# Reading a minibinder's interface with a DUF1659 protein

The starting design is a 92-residue minibinder that rests mainly two helices and a loop against a DUF1659 domain-containing protein from Romboutsia.

Target sequence: MAVTVLNNPAGLRLKFDLGKDDLTGKTKVKSKTFSNVKYNASNEDVYEVASAIESLQEYPVLEVAKIDNTTLA

Starting design: DDIDDDDDDDDDDDDDDDDEAELIAQLKRKKKKLKKAKAKGPSPEELKEFIKKLKILIRKWGIIFDTDSPKFMKKVKKLLRFAEDIYNAQLF

Here is the predicted structure of the unmutated complex.
């Protein structure tokens, strides 16, 4: 039985280190997910763009993730 | 009140997700910091790396994203030109 694979646009998620929460002492983290990443974009290119985005702002990036989105029919 | 920086006010973004608007705001802050650092700025090596990252954005944003985000790219190109001017002044 053949399954149709639809490769939807992926996401690029960055987690930013916002510093410590005075109340909990834990690192505050903010996530941003950029939509419309091409499903076949290379991990190298995605990482390089994420690294460049980090350079545009003051918070260190804790995590870079490419979030693939596949529909099966 | 005549400063061209006010052209950022036309933010009825056609392709705006909140993510791009935040990036544009961060670019504006970074440009301010670089302006402030003209007399005492980042090292040539730090500036060179920053310029490299801006060039990566310009070259690879359209490669990895289905959208070009032209307002964001315009701001990146402006910042690149500004950073290159500072770097070239440091080269001798």
């Amino acid at each position: 039985m053949a399954v149709t694979v639809l490769n939807n646009p992926a996401g690029l998620r960055l987690k930013f280190d916002l510093g410590k929460d005075d109340l909990t002492g834990k690192t505050k983290v903010k996530s941003k997910t950029f939509s419309n990443v091409k499903y076949n974009a290379s991990n190298e290119d995605v990482y390089e763009v994420a690294s460049a985005i980090e350079s545009l702002q003051e918070y260190p990036v804790l995590e870079v993730a490419k979030i693939d989105n596949t529909t099966l029919a | 009140d005549d400063i061209d920086d006010d052209d950022d006010d036309d933010d009825d973004d056609d392709d705006d997700d909140d993510d791009e608007a935040e990036l544009i705001a961060q670019l504006k802050r970074k440009k301010k910091k670089l302006k402030k650092a003209k007399a005492k700025g980042p090292s040539p090596e730090e500036l060179k790396e920053f310029i490299k990252k801006l060039k990566i954005l310009i070259r690879k944003w359209g490669i990895i994203f289905d959208t070009d985000s032209p307002k964001f790219m315009k701001k990146v190109k402006k910042l690149l030109r500004f950073a290159e001017d500072i770097y070239n002044a440091q080269l001798f």

The binder's first helix runs past target Lys32, Phe34 and Glu58. Its second follows the target helix from Asp45 to Leu56, and the loop after it lies along target Phe34 to Lys38. All structures and outcomes here come from computation, with no affinity measured. Below, residues belong to the binder unless marked as the target's, and each variant is made from the running best.

## The first helix and its surroundings

Would Gln26 to Leu disrupt binding to the target? No, it is predicted to enhance binding, and this variant becomes the running best. Both side chains lie against target Gln57, so the contacts leave the gain unexplained, though leucine may offer a better nonpolar surface or steady the first helix.

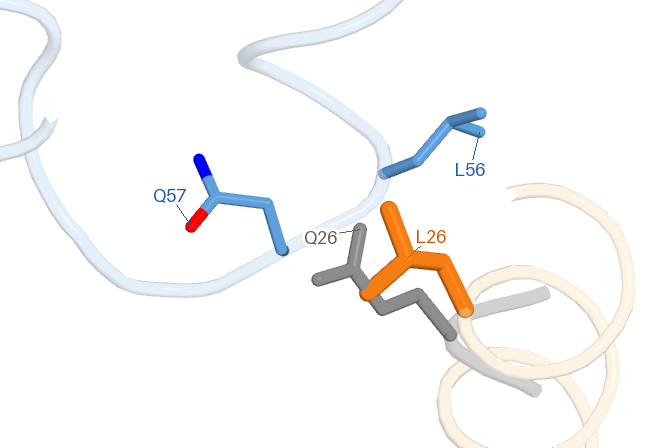
Gln26 to Leu near target Leu56 and Gln57, with the old side chain gray, the new one orange and target residues blue. Here and below, any dashes link polar atoms that lie close in one sampled model; the text counts only contacts that most of the models share.

Is Lys33 to Arg predicted to strengthen or weaken binding? It is predicted to weaken it, so lysine stays. Lys33, on the first helix, forms a salt bridge with target Glu58, whereas arginine finds no lasting partner in this model. Two other salt bridges from that helix also disappear, so the cost may not be purely local.

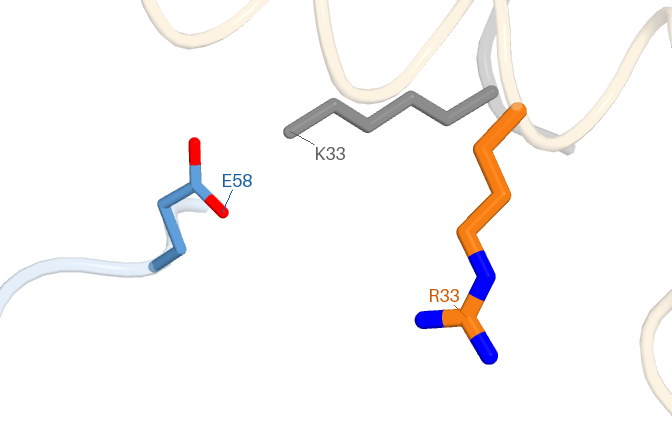
Lys33 to Arg, shown with target Glu58.

How do Asp19 to Val, Lys30 to Met and Leu57 to Arg alter recognition of the target? Predicted recognition worsens greatly, and the changes are dropped. No reliable bound arrangement emerges to inspect. Asp19 had paired with target Lys32, and Leu57 had covered target Ala52 and Leu56, a nonpolar patch that probably suits arginine poorly.

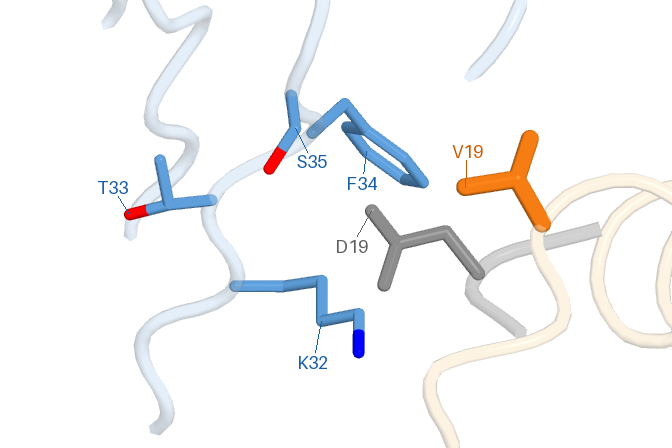
Asp19 to Val, laid onto the earlier design's pose beside target Lys32 to Ser35.

If you tried Lys30 to Arg, Lys33 to Arg and Phe65 to Tyr, what would you anticipate? A steep decline is predicted, and the running best stands. In the loop, Tyr65 gains a hydrogen bond to the backbone of target Ser35 but loses phenylalanine's contact with target Phe34. Both arginines only graze the target, and the blame cannot be apportioned.

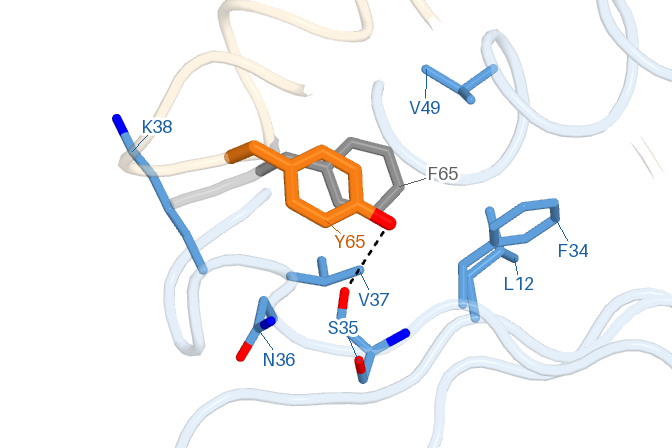
Phe65 to Tyr among target Leu12, Phe34 to Lys38, and Val49.

Suppose you might order Asp15 to Gly, Glu22 to Asp and Leu23 to Lys: does this variant bind better or worse than the running best? Worse, by prediction, so it is set aside. Position 15 has no stable contact either way. Glu22 reached target Lys30 and Lys32, but the shorter aspartate reaches only the latter. Lys23 still meets target Phe34, though its charge may be unwelcome beside that ring.

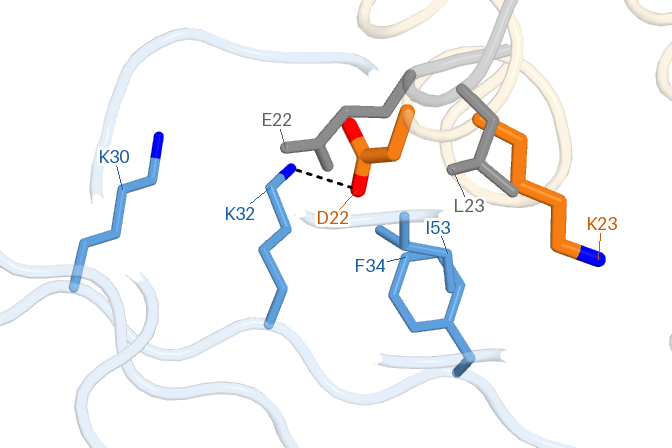
Glu22 to Asp and Leu23 to Lys, with target Lys30, Lys32, Phe34 and Ile53.

## The second helix along the target helix

Is the variant with Asp15 to Pro, Glu49 to Arg and Ile64 to Val going to bind worse? No, it is predicted to bind better, and all three changes join Leu26 in the running best. Val64 keeps the backbone hydrogen bond with target Lys38 and the packing against target Asp45, Val46 and Val49, giving up target Ala41. Positions 15 and 49 hold no lasting contact before or after, so the source of the gain is unclear.

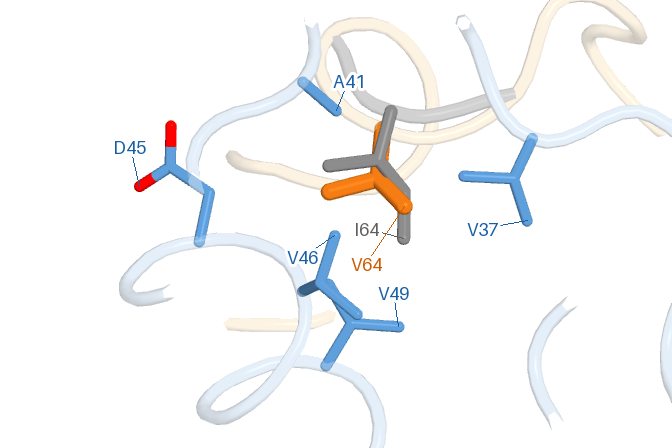
Ile64 to Val among target Val37, Ala41, Asp45, Val46 and Val49.

Would Trp61 to Ala disrupt binding? Yes, predicted binding is severely disrupted, and tryptophan stays. Its broad ring rests on target Val49, which alanine's methyl group scarcely reaches. Removing the ring probably leaves a hydrophobic gap, and the first helix also loses its salt bridges to target Lys32.

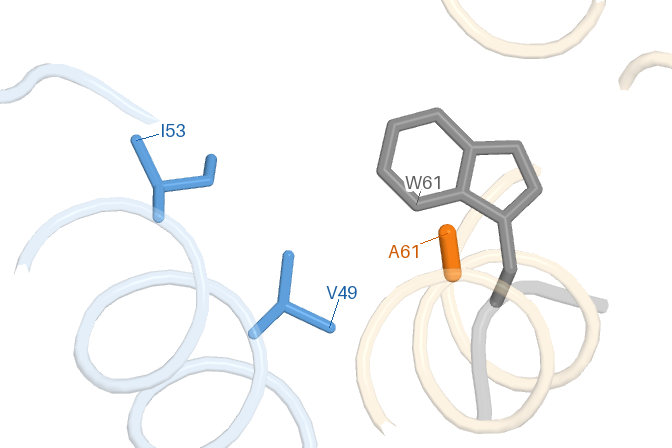
Trp61 to Ala beside target Val49 and Ile53.

Are Phe50 to Trp, Ile63 to Leu and Phe72 to His together predicted to strengthen or weaken binding? They are predicted to weaken it sharply, and none is kept. Trp50 holds target Leu56 but loses target Ser55, while position 63 remains peripheral. On the third helix, the more polar His72 gives up phenylalanine's contact with target Leu56. A poorer fit around that leucine is one plausible cause.

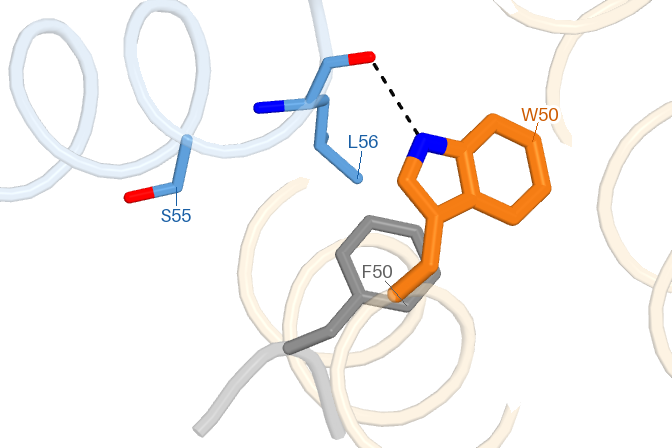
Phe50 to Trp beside target Ser55 and Leu56.

How does Lys60 to Leu alter the way the binder recognises the target? Predicted recognition is about the same, and the running best keeps lysine. Leucine forfeits salt bridges with target Asp45 and Glu48 but still lies against both and adds target Val49. Nonpolar packing may compensate for the lost charge pairs.

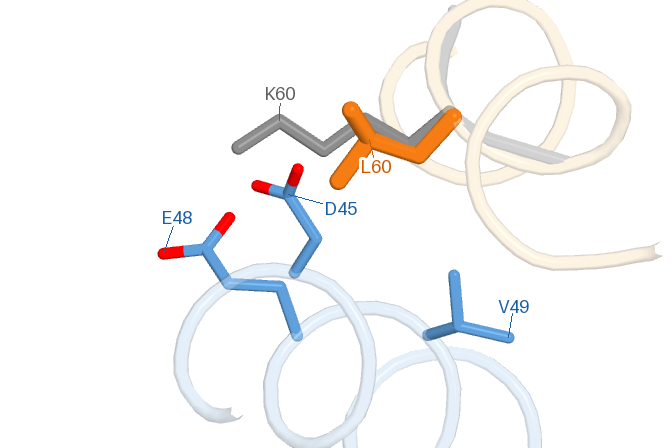
Lys60 to Leu with target Asp45, Glu48 and Val49.

If you combined Lys33 to Arg, Lys60 to Leu and Asn88 to Arg, what would you expect? Essentially no change is predicted, and nothing is carried forward. Leu60 makes the same trade as before, and position 88 stays off the interface. This time Arg33 keeps the bridge to target Glu58, which may be why it is tolerated here.

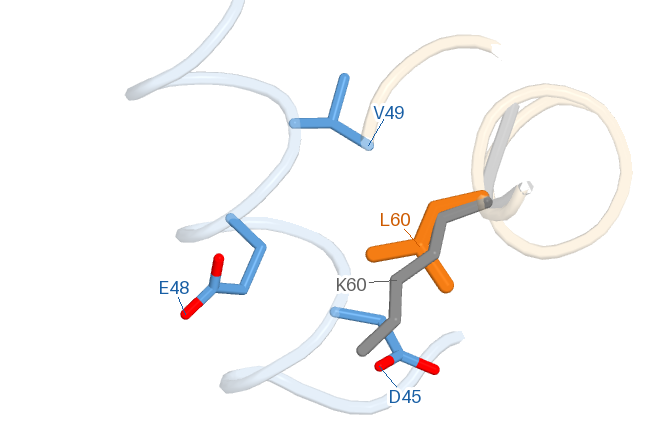
Lys60 to Leu in the combined variant, beside target Asp45, Glu48 and Val49.

## Around target Phe34 and Leu56

You are weighing an order for Asp19 to Glu, Leu54 to Phe and Phe65 to Lys: is binding better or worse? Worse; predicted binding drops, and the variant is left behind. Glu19 retains the bridge to target Lys32, and Phe54 meets target Leu56 more fully than leucine did. Lys65, however, exchanges packing against target Phe34, Ser35 and Val37 for a hydrogen bond to the target backbone, making the missing ring a likely suspect.

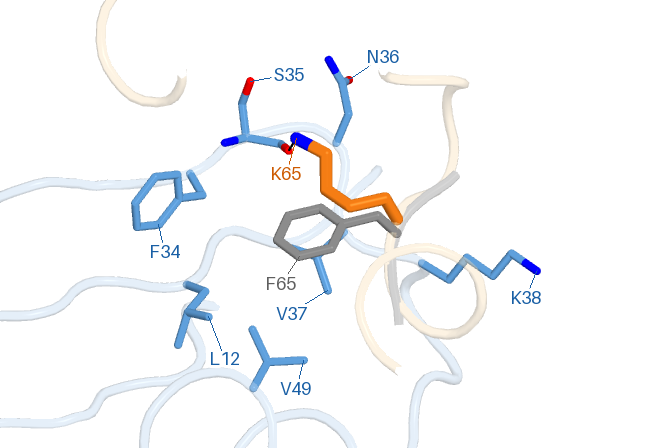
Phe65 to Lys among target Leu12, Phe34 to Lys38, and Val49.

Is the Phe50 to Leu variant going to bind worse? Yes, it is predicted to, so phenylalanine stays. From the second helix, the ring covers target Ser55 and Leu56, which leucine only brushes. Being hydrophobic seems insufficient here without the reach.

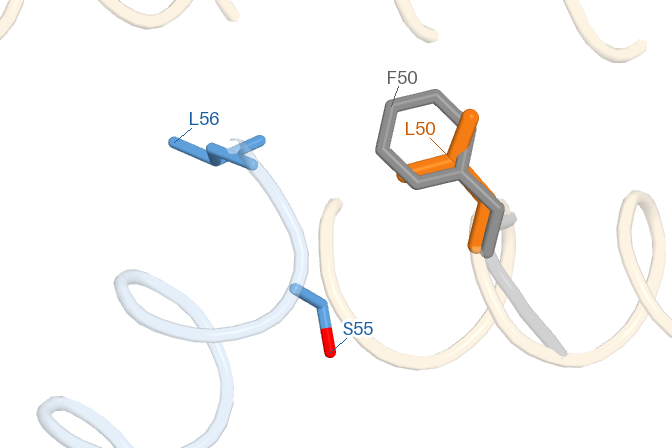
Phe50 to Leu beside target Ser55 and Leu56.

Would Leu23 to Arg, Leu27 to Lys and Asp66 to Leu disrupt binding? Yes, modelled binding suffers badly, and the running best is retained. The two original leucines covered target Phe34, Ile53 and Leu56; their charged replacements disengage, and the binder shifts position. Leu66 preserves the backbone hydrogen bond with target Asn36 and adds target Pro9, which points suspicion toward the first helix.

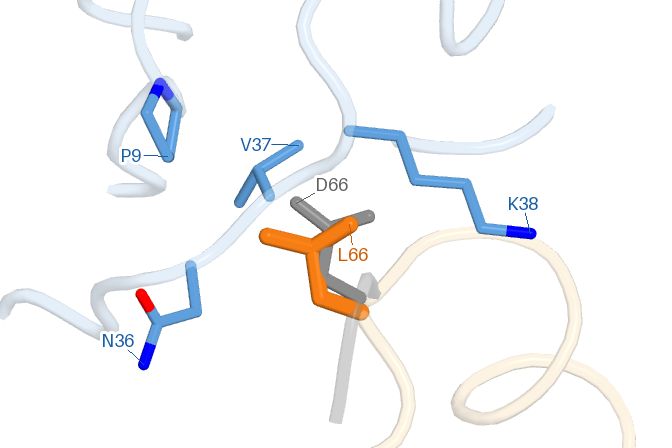
Asp66 to Leu with target Pro9, Asn36, Val37 and Lys38.

Is Leu54 to Val predicted to strengthen or weaken binding? It is predicted to weaken it, so leucine remains. Leu54 only skims target Leu56, but the shorter valine loses touch, and Leu57 and Phe72 also let go of that residue. Leu54 may therefore help position its neighbours.

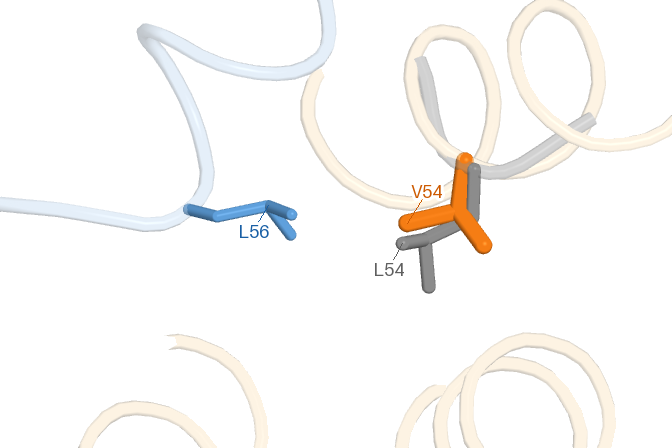
Leu54 to Val, shown with target Leu56.

## The helix surfaces and the approach to the loop

How does Ala89 to Arg alter recognition? Computed recognition is essentially unchanged, and the change is not adopted. Neither side chain engages the target from this third-helix position, so the added charge presumably has little to act on.

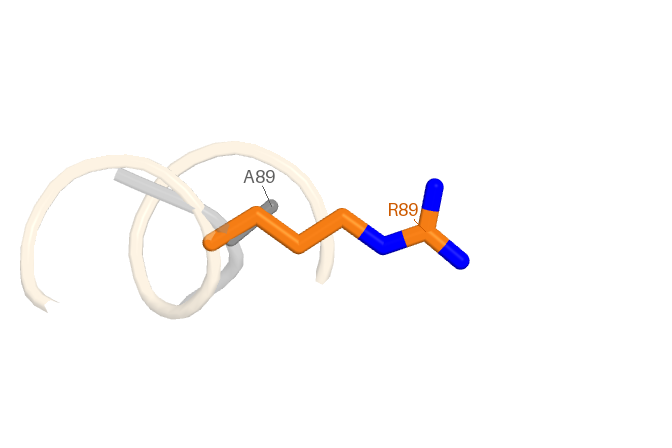
Ala89 to Arg, with no target residue near enough to draw.

If you tried Glu22 to Ala, Leu54 to Val and Ile63 to Val, what would you anticipate? A predicted decline, which leaves the running best in place. Ala22 cannot form the salt bridges to target Lys30 and Lys32, and Val54, already unfavorable alone, again misses target Leu56. Val63 settles against target Asp45, apparently without making up the difference.

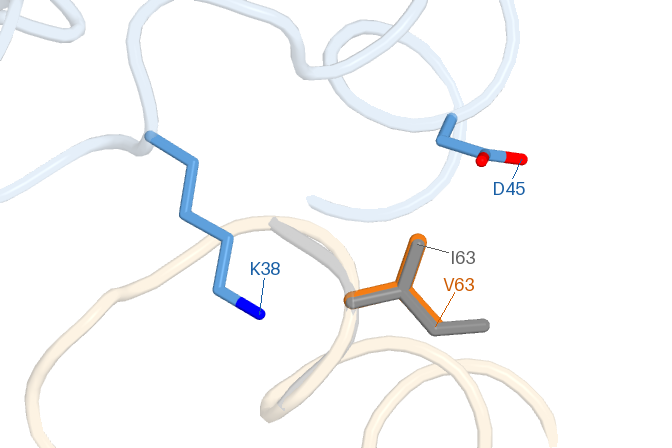
Ile63 to Val beside target Lys38 and Asp45.

Before ordering Gly62 to Pro, would you expect better or worse binding? Neither; the prediction is about the same, and glycine stays. Both residues hydrogen-bond to target Lys38 through their backbone. Proline often disturbs helices, but may be tolerated this near the end of the second helix.

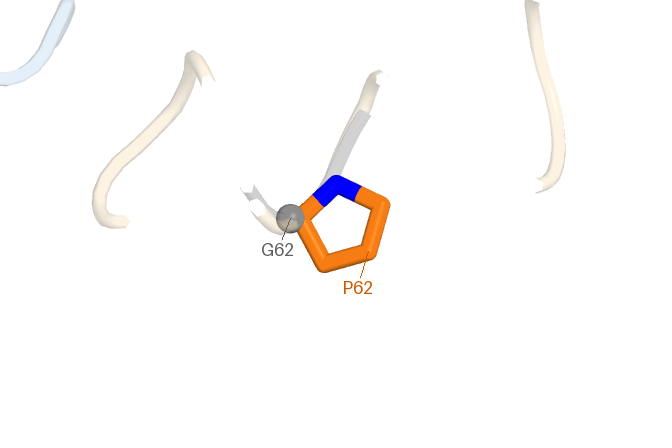
Gly62 to Pro, with no target residue drawn.

Is the Lys55 to Arg variant going to bind worse? No, it is predicted to bind about equally, and lysine is retained. Although it sits on the second helix, neither side chain has a steady target partner, and the charge is conserved.

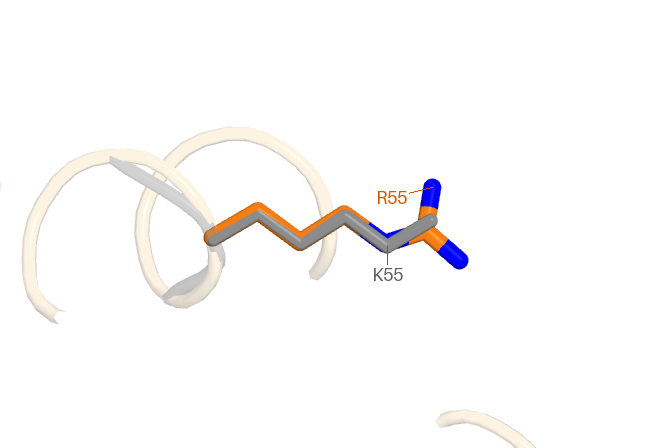
Lys55 to Arg, with no target residue close enough to show.

Would Asp19 to Glu alone disrupt binding? No, predicted binding looks undisturbed, and aspartate stays. Glutamate loses the salt bridge to target Lys32, but keeps the contact with target Phe34 and the bond to the backbone of target Ser35, adding another hydrogen bond to that serine. These polar interactions may substitute for one another.

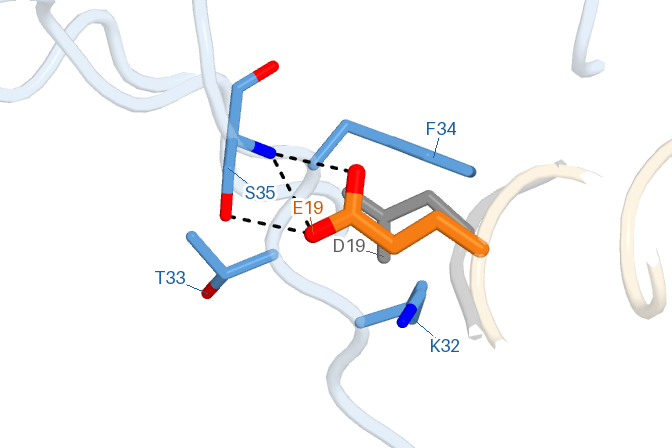
Asp19 to Glu beside target Lys32, Thr33, Phe34 and Ser35.

## The interface as a whole

The overall best carries Asp15 to Pro, Gln26 to Leu, Glu49 to Arg and Ile64 to Val, and is predicted to bind better than the start, with a confidently modelled interface.

Final design: DDIDDDDDDDDDDDPDDDDEAELIALLKRKKKKLKKAKAKGPSPEELKRFIKKLKILIRKWGIVFDTDSPKFMKKVKKLLRFAEDIYNAQLF

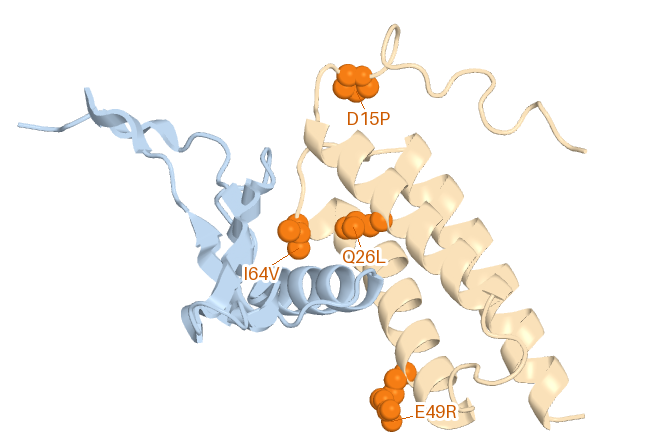
The final complex, with the target pale blue, the binder pale orange and side chains that differ from the start as orange spheres.

What, then, does this target want? The predictions favor hydrophobic cover over target Phe34, Val49 and Leu56. Single changes support large aromatic rings at Trp61 and Phe50, and leucines at 26 and 54. Combined changes suggest, less directly, keeping Leu23, Leu27, Leu57, Phe65 and Phe72 nonpolar.

Around that core, the predictions favor Glu22 reaching target Lys30 and Lys32, and Lys33 pairing with target Glu58. The best design also retains backbone bonds from Val64 and Asp66 to target Lys38 and Asn36. Position 19 accepts either acidic side chain, and position 60 either lysine or leucine. What the predictions discourage is shrinking the core side chains, or putting charged or polar groups where nonpolar ones cover the target.